Target, a DUF1934 domain-containing protein from Clostridia: MKKDVLVSVLGTQRNDVGETDTIHLVTEGRMFIKPNSYYIVYNESEISGMEGTTTALKVEANRVTLNRMGRSELKQTFEEGVLNESVYVTPYGSMHMGVLPSKVQVDLGDKGGSINLEYELQFDQRKLSDNSLLITVKEEHRFSELR

Starting binder, a 94-residue minibinder: GHWRVRLNMELIMSYVSKLPQSQRVHWMPTFITANRAAEDIEEKAKKGELSEEETKKKSKKLYKDIKGDIKKVAKALGLDEDEAVRLSLTIERN

Predicted complex (target, then binder):
């Protein structure tokens, strides 16, 4: 089953000297309902630096898999307490990426909800930042076409 | 002479460092891998593993792609896009 949704992505990052920044993306997307998972699909924008990229989240009770598809490609799994490594592919080559989540909290149902991730981000096996990602998904009720 | 692409990585990374950190996660590996690609083309050309025509074609394509990426970063920072490219990226025949 497929639903139109409003996706709010609130990302916060803190580097090793304590500097923080926050990005808030609000966009239209789609939610696909499957027996044991939800898929949330939305387009990135210039706000995230990834305009032209489509992000798909596979959301399970205790695991979130992020797949970014575009000029750069990434498939990254988030599991609480598990260091998951992936390959970040750019048009020019690739680099290793890793995430080690301290929190993977999923409160998502057929009508929407939230996903809360807190994790350490690594490039080439070195810590880059401490990140949080709060994704909220709200069912969007649009006026139906009358013709 | 060889065609080659040169990136001013110090300048490019100074631009990237002025972006929000979430954008740095995208741009940092992008420009690091771009610089590695430029070095790889030059190394292969010096070893005779690429013809002059192949080197020219690969260098011009790489230059065009990197130019586009520098322009995106410059636009995000409110910088003059053409000037940012001029200062940070060169294509030459050596």
């Amino acid at each position: 089953m497929k639903k139109d949704v409003l996706v709010s992505v609130l990302g916060t990052q803190r580097n090793d000297v304590g500097e923080t920044d926050t990005i808030h993306l609000v966009t239209e997307g789609r939610m696909f309902i499957k027996p044991n998972s939800y898929y949330i699909v939305y387009n990135e924008s210039e706000i995230s630096g990834m305009e032209g990229t489509t992000t798909a989240l596979k959301v399970e009770a205790n695991r979130v898999t992020l797949n970014r598809m575009g000029r750069s490609e990434l498939k990254q799994t988030f599991e609480e307490g598990v260091l998951n490594e992936s390959v970040y592919v750019t048009p020019y080559g690739s680099m290793h990426m890793g995430v080690l989540p301290s929190k993977v909290q999923v409160d998502l149902g057929d009508k929407g909800g939230s996903i809360n991730l807190e994790y350490e981000l690594q490039f080439d096996q070195r810590k880059l930042s401490d990140n949080s990602l709060l994704i909220t998904v709200k069912e969007e009720h649009r006026f139906s076409e009358l013709r | 002479g060889h065609w080659r692409v040169r990136l001013n990585m110090e300048l490019i990374m100074s631009y990237v460092s002025k972006l929000p950190q979430s954008q740095r996660v995208h741009w940092m590996p992008t420009f690091i891998t771009a610089n590695r690609a430029a070095e790889d083309i030059e190394e292969k050309a010096k070893k005779g593993e690429l013809s002059e025509e192949e080197t020219k074609k690969k260098s011009k394509k790489l230059y065009k792609d990197i130019k586009g990426d520098i322009k995106k970063v410059a636009k995000a920072l409110g910088l003059d896009e053409d000037e940012a490219v001029r200062l940070s990226l060169t294509i030459e025949r050596n």

The site spanned target strands and neighbouring loops. Binder helix 2 ran from a polar patch around target Q13, N15 and D21, across the nonpolar side chains of Y88, M95 and F123, to the loop bearing Y92. Helix 3 also met Y92, along with target R71. All structures and binding changes described here were predicted by computation, not observed experimentally.

## Candidate 1: Q21L

Against the target, the Q21L variant was predicted to perform better than the starting binder. The helix 2 glutamine had packed on target Q13, N15 and D21, with a backbone hydrogen bond to D21. Leucine lost that bond but extended the packing to E19 and T20, while binder H26 lost its hydrogen bond to the target G49 backbone. Polar residues also offer carbon surfaces, and covering these probably outweighed the lost bonds. This candidate became the parent.

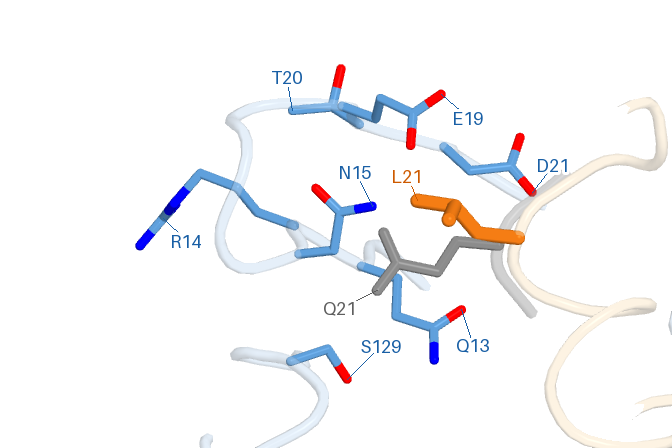
Q21L beside target Q13, N15, E19, T20 and D21, with the old side chain gray, the new one orange and target residues blue. Throughout, dashed lines are the polar contacts of just the one model drawn; some don't hold up in repeat predictions, and the text doesn't count them.

## Candidate 2: P29D

When P29D was introduced into the parent, predicted binding declined sharply. Aspartate sat against the same target residues as the helix 2 proline: Y88, M95 and F123. The likely cost was burying a carboxylate among largely nonpolar side chains, stripped of water and without a compensating charge.

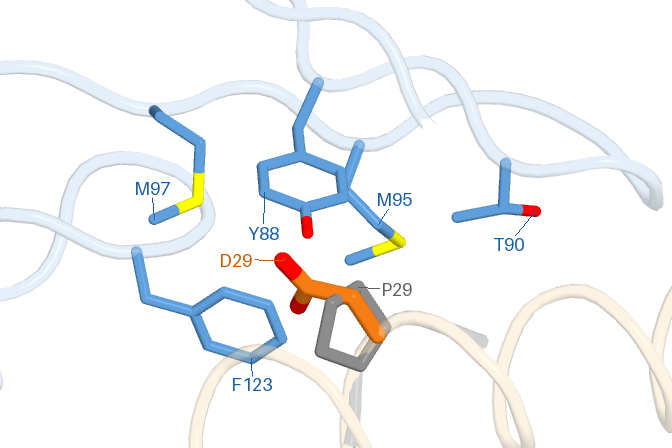
P29D with target Y88, M95 and F123.

## Candidate 3: T30D

The calculations indicated that T30D was neutral toward complex formation. This helix 2 position exchanged packing on target Y92 for a salt bridge with R71, while binder L21 lost contact with target E19, T20 and D21. The new charge pair may simply have offset the lost packing. The parent was kept.

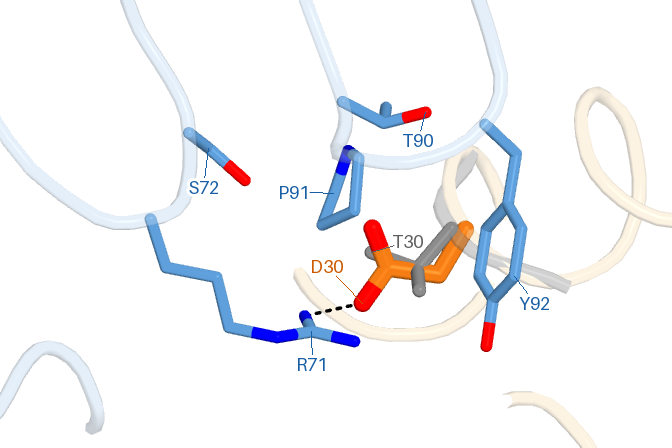
T30D with target R71 and Y92.

## Candidate 4: R24Q

R24Q yielded a much looser binder in the model. The helix 2 arginine had formed a salt bridge with target E19, whereas the neutral glutamine only grazed Q13. The binder shifted, and although its H26 gained contacts with target M50 and S72, its L21 came away from N15, E19 and T20. The salt bridge seemed to help hold this end of the helix in place.

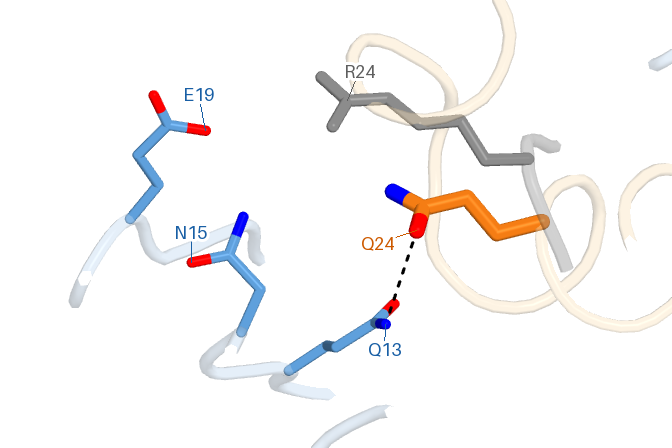
R24Q with target Q13, N15 and E19.

## Candidate 5: L21H

The L21H variant was predicted to perform worse than the parent. Histidine hydrogen-bonded to target Q13 and S129 and, through its backbone, to D21, and binder H26 recovered its bond to target G49. However, leucine's packing on N15, E19 and T20 disappeared. Broad coverage of this patch apparently mattered more than added hydrogen bonds, which must compete with water.

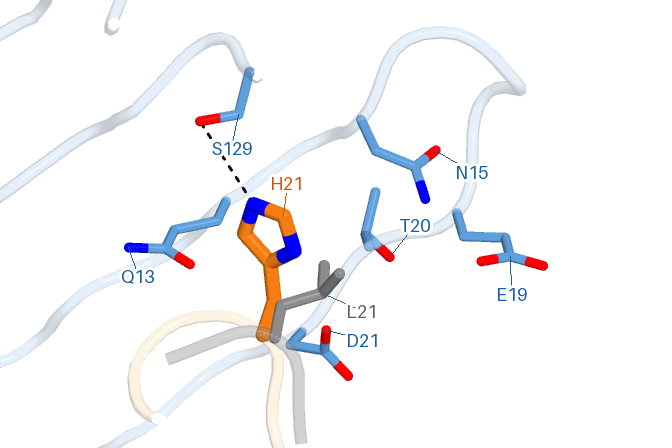
L21H with target Q13, N15, E19, D21 and S129.

## Candidate 6: D65N

With D65N in the parent, computed binding held steady. Like the aspartate, asparagine at this helix 3 position packed on target Y92 and hydrogen-bonded to it through the binder backbone. Neither contact required a negative charge, which probably explained the tolerance. The edit was not retained.

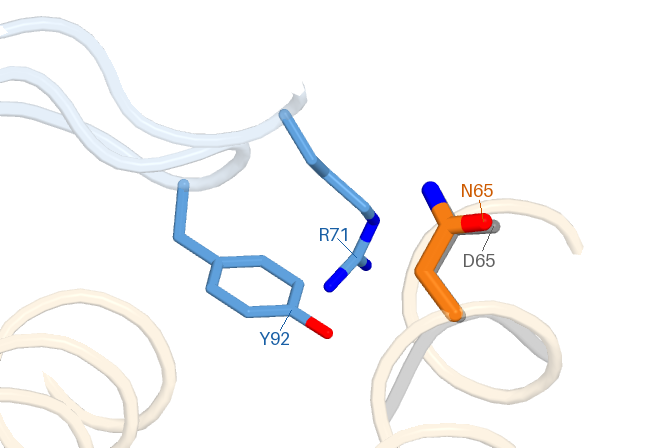
D65N with target R71 and Y92.

## Candidate 7: P29A

The calculations indicated that P29A favored complex formation. Alanine kept proline's packing on target Y88, M95 and F123. Nearby, binder V25 moved from target L121 to M97 and L128, and binder I32 reached F123, although binder R36 lost a salt bridge with target D124. Alanine is small and nonpolar and, unlike proline, supplies a backbone NH to the helix, so it may have let helix 2 settle more closely. The Q21L/P29A design became the parent.

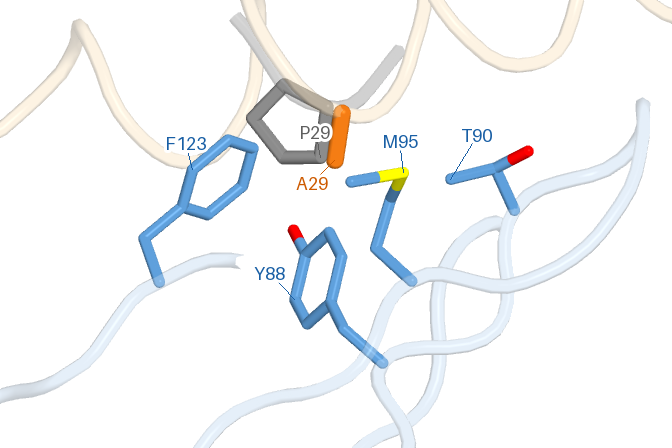
P29A with target Y88, M95 and F123.

## Candidate 8: L62A

L62A yielded a binder with predicted affinity equivalent to the parent's. The helix 3 leucine had packed on target Y92, and alanine made no persistent target contact. That packing appeared dispensable, perhaps because other binder residues already surrounded the tyrosine. The parent stood.

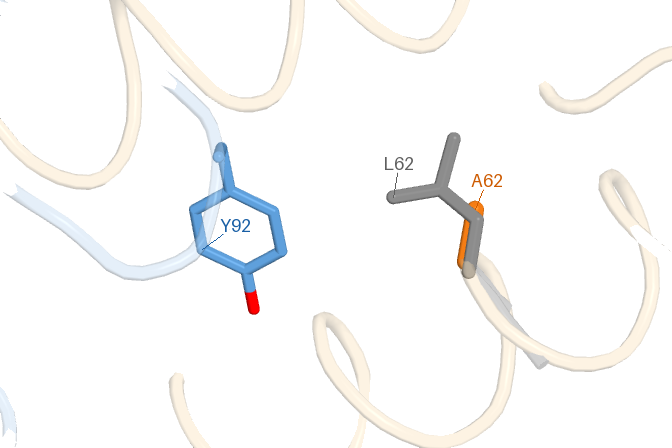
L62A with target Y92.

## Candidate 9: T30H

The T30H variant performed worse than the parent in the model. Threonine had packed on target Y92, and histidine additionally reached T90 and P91, but binder A29 lost contact with target M95. The larger ring may have propped the helix away from the nonpolar patch, without the salt bridge that aspartate had offered.

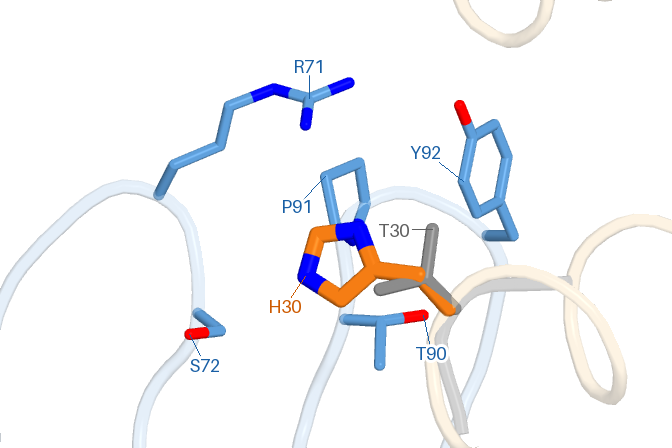
T30H with target T90, P91 and Y92.

## Candidate 10: R24K

When R24K was introduced, predicted binding fell steeply. Lysine kept the positive charge, but paired with target D21 instead of E19 and packed on target I23. The binder shifted, making new contacts with target G11 and M50, while its L21 again left N15, E19 and T20. Together with R24Q, this suggested that charge alone was insufficient, and that arginine's reach and broad guanidinium group suited the pairing with E19.

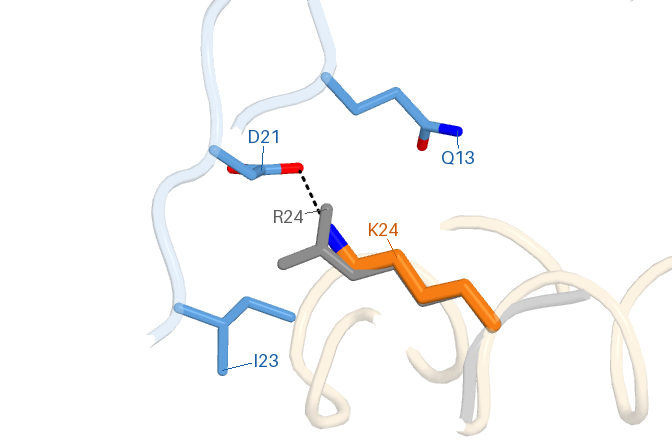
R24K with target Q13, D21 and I23, the old binder overlaid on the new pose.

## Candidate 11: L62Q

By calculation, L62Q neither favored nor disfavored complex formation. Glutamine gave up leucine's packing on target Y92 and found no lasting partner. As with alanine, the loss seemed to cost little, and the parent was unchanged.

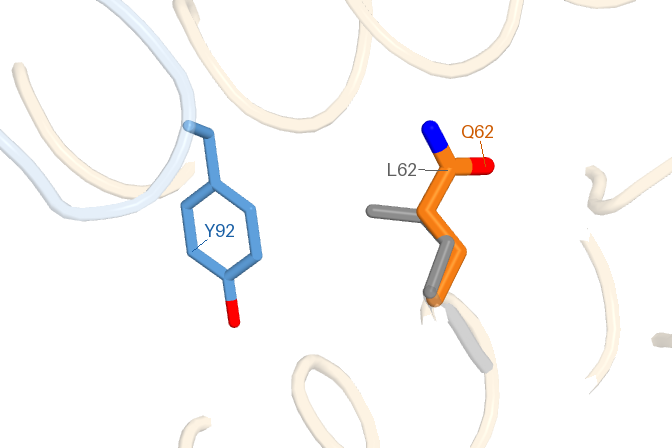
L62Q with target Y92.

## Candidate 12: A37V

A37V yielded a binder predicted to be looser than the parent. The helix 2 alanine had only brushed target Y92. Valine packed on it and binder R36 gained a hydrogen bond to the target S94 backbone, but binder D69 lost packing on Y92 and binder V25 on target L128. Valine's rigid, beta-branched shape may have disturbed the tyrosine's fit against helix 3.

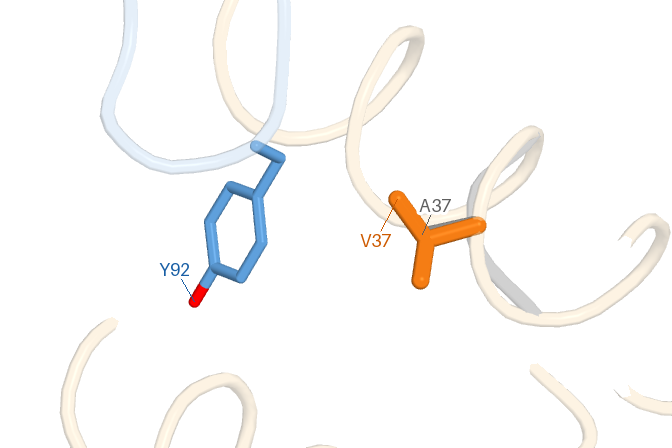
A37V with target Y92, the old binder overlaid on the new pose.

## Candidate 13: L62I

The L62I variant was predicted to perform on par with the parent, which was kept. Isoleucine preserved leucine's packing on target Y92. Keeping or removing this contact had made little difference, suggesting that binder position 62 was peripheral.

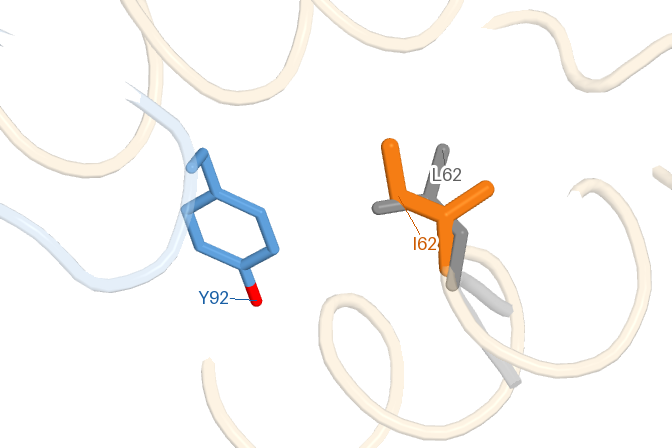
L62I with target Y92.

## Candidate 14: L21I

On introducing L21I, computed binding declined greatly. In this parent, leucine covered target Q13, R14, N15, E19, T20 and D21. Isoleucine made a backbone hydrogen bond to D21 but packed only on Q13, E19 and D21. Since the two side chains are isomers, shape was the likely cause: branching next to the backbone seemed to prevent the same spread across the strands.

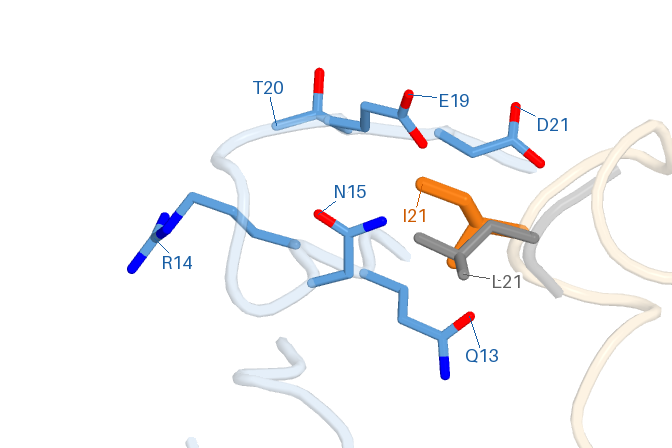
L21I with target Q13, R14, N15, E19, T20 and D21.

## Candidate 15: A37Q

The calculations indicated that A37Q was neutral toward complex formation, so the parent stood. Where alanine had made only glancing contact, glutamine packed on target Y92 and hydrogen-bonded to its backbone. Binder V25 lost contact with target L128, as it had in A37V, so that loss alone was unlikely to explain the valine result. A flexible side chain seemed easier to accommodate here than a beta-branched one.

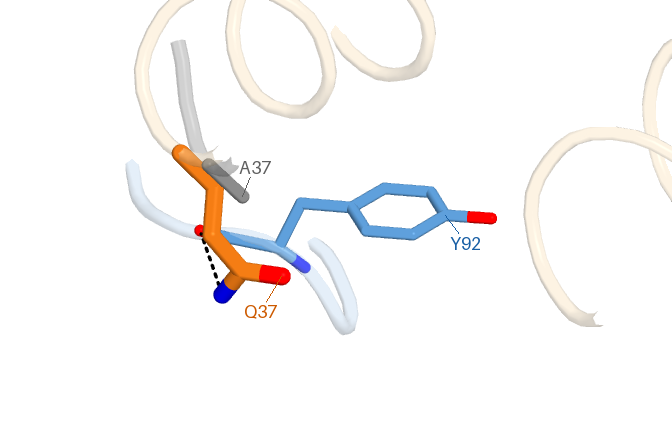
A37Q with target Y92.

## Candidate 16: A34L

A34L yielded a looser binder in the prediction. Both side chains packed on target Y92 from helix 2. With leucine, binder R36 gained a hydrogen bond to the target S94 backbone, but binder L21, V25 and L62 lost contact with target E19, L128 and Y92, respectively. The added bulk probably crowded the tyrosine and unsettled packing along the interface.

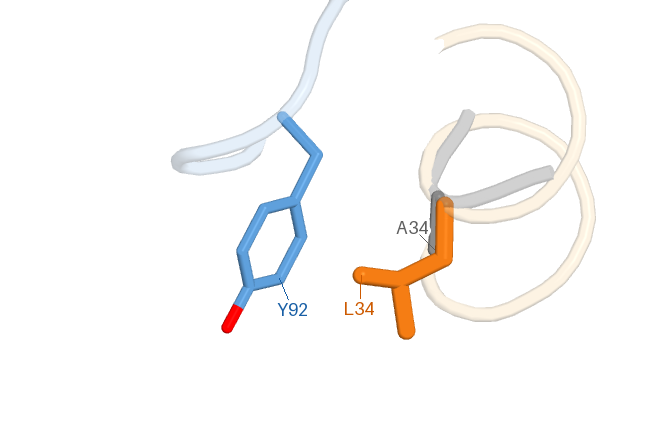
A34L with target Y92.

## Candidate 17: L21T

The L21T variant was predicted to perform far worse than the parent. Threonine hydrogen-bonded to target D21 through both side chain and backbone, but of leucine's packing only the Q13 contact survived. Binder S22 lost its hydrogen bonds to target D21, and binder R24 its salt bridge with E19. New contacts from binder M28 to target L128 and binder R36 to target D124 evidently did not compensate. Short and beta-branched, threonine appeared unable to cover the patch or support its neighbours.

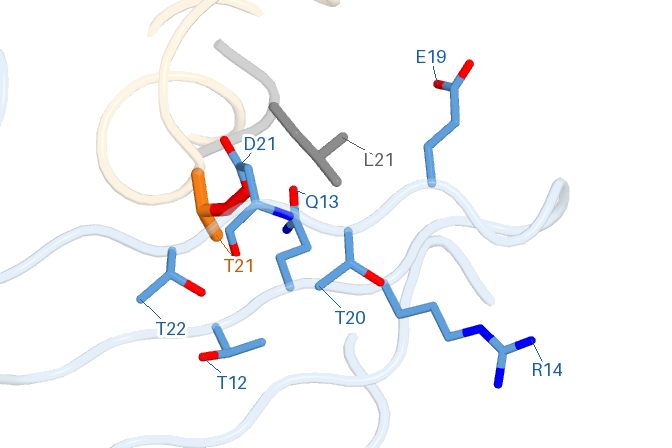
L21T with target Q13, R14, E19, T20 and D21.

## Final design and target preferences

The best design overall carried Q21L/P29A. It was predicted to bind far better than the starting binder, with a confidently modelled interface.

Final sequence: GHWRVRLNMELIMSYVSKLPLSQRVHWMATFITANRAAEDIEEKAKKGELSEEETKKKSKKLYKDIKGDIKKVAKALGLDEDEAVRLSLTIERN

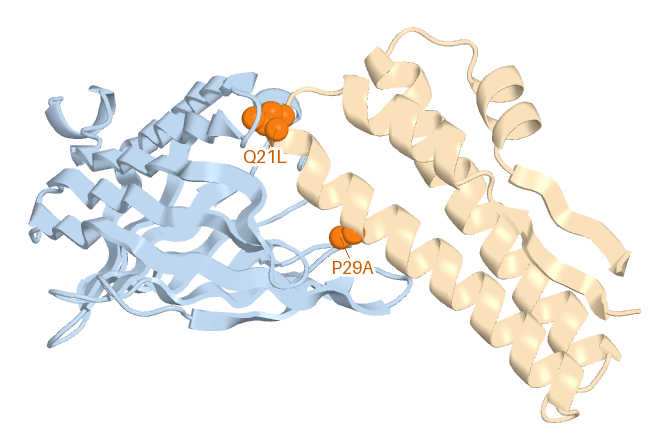
The final complex, with the target pale blue, the binder pale orange and the side chains changed by Q21L/P29A as orange spheres.

The predictions favored leucine at binder position 21, spread across target Q13 to N15 and E19 to D21, and arginine at position 24, paired with target E19. At position 29 they favored a small, nonpolar alanine against target Y88, M95 and F123, with binder V25 and I32 extending the hydrophobic contact.

Around target Y92, the predictions favored keeping binder position 34 small, and accepted threonine or aspartate at 30 and alanine or glutamine at 37. Positions 62 and 65 tolerated every substitution tried. Binder H26, T33 and D69 made polar contacts with target Y88, T90 and R71, respectively, but were never edited, so their contributions remained untested.

The predictions argued against beta-branched or polar replacements at binder position 21, lysine or glutamine at 24, a buried negative charge at 29, and histidine at 30, leucine at 34 or valine at 37 beside target Y92. Added hydrogen bonds and salt bridges brought no predicted gain where they came at the expense of existing packing.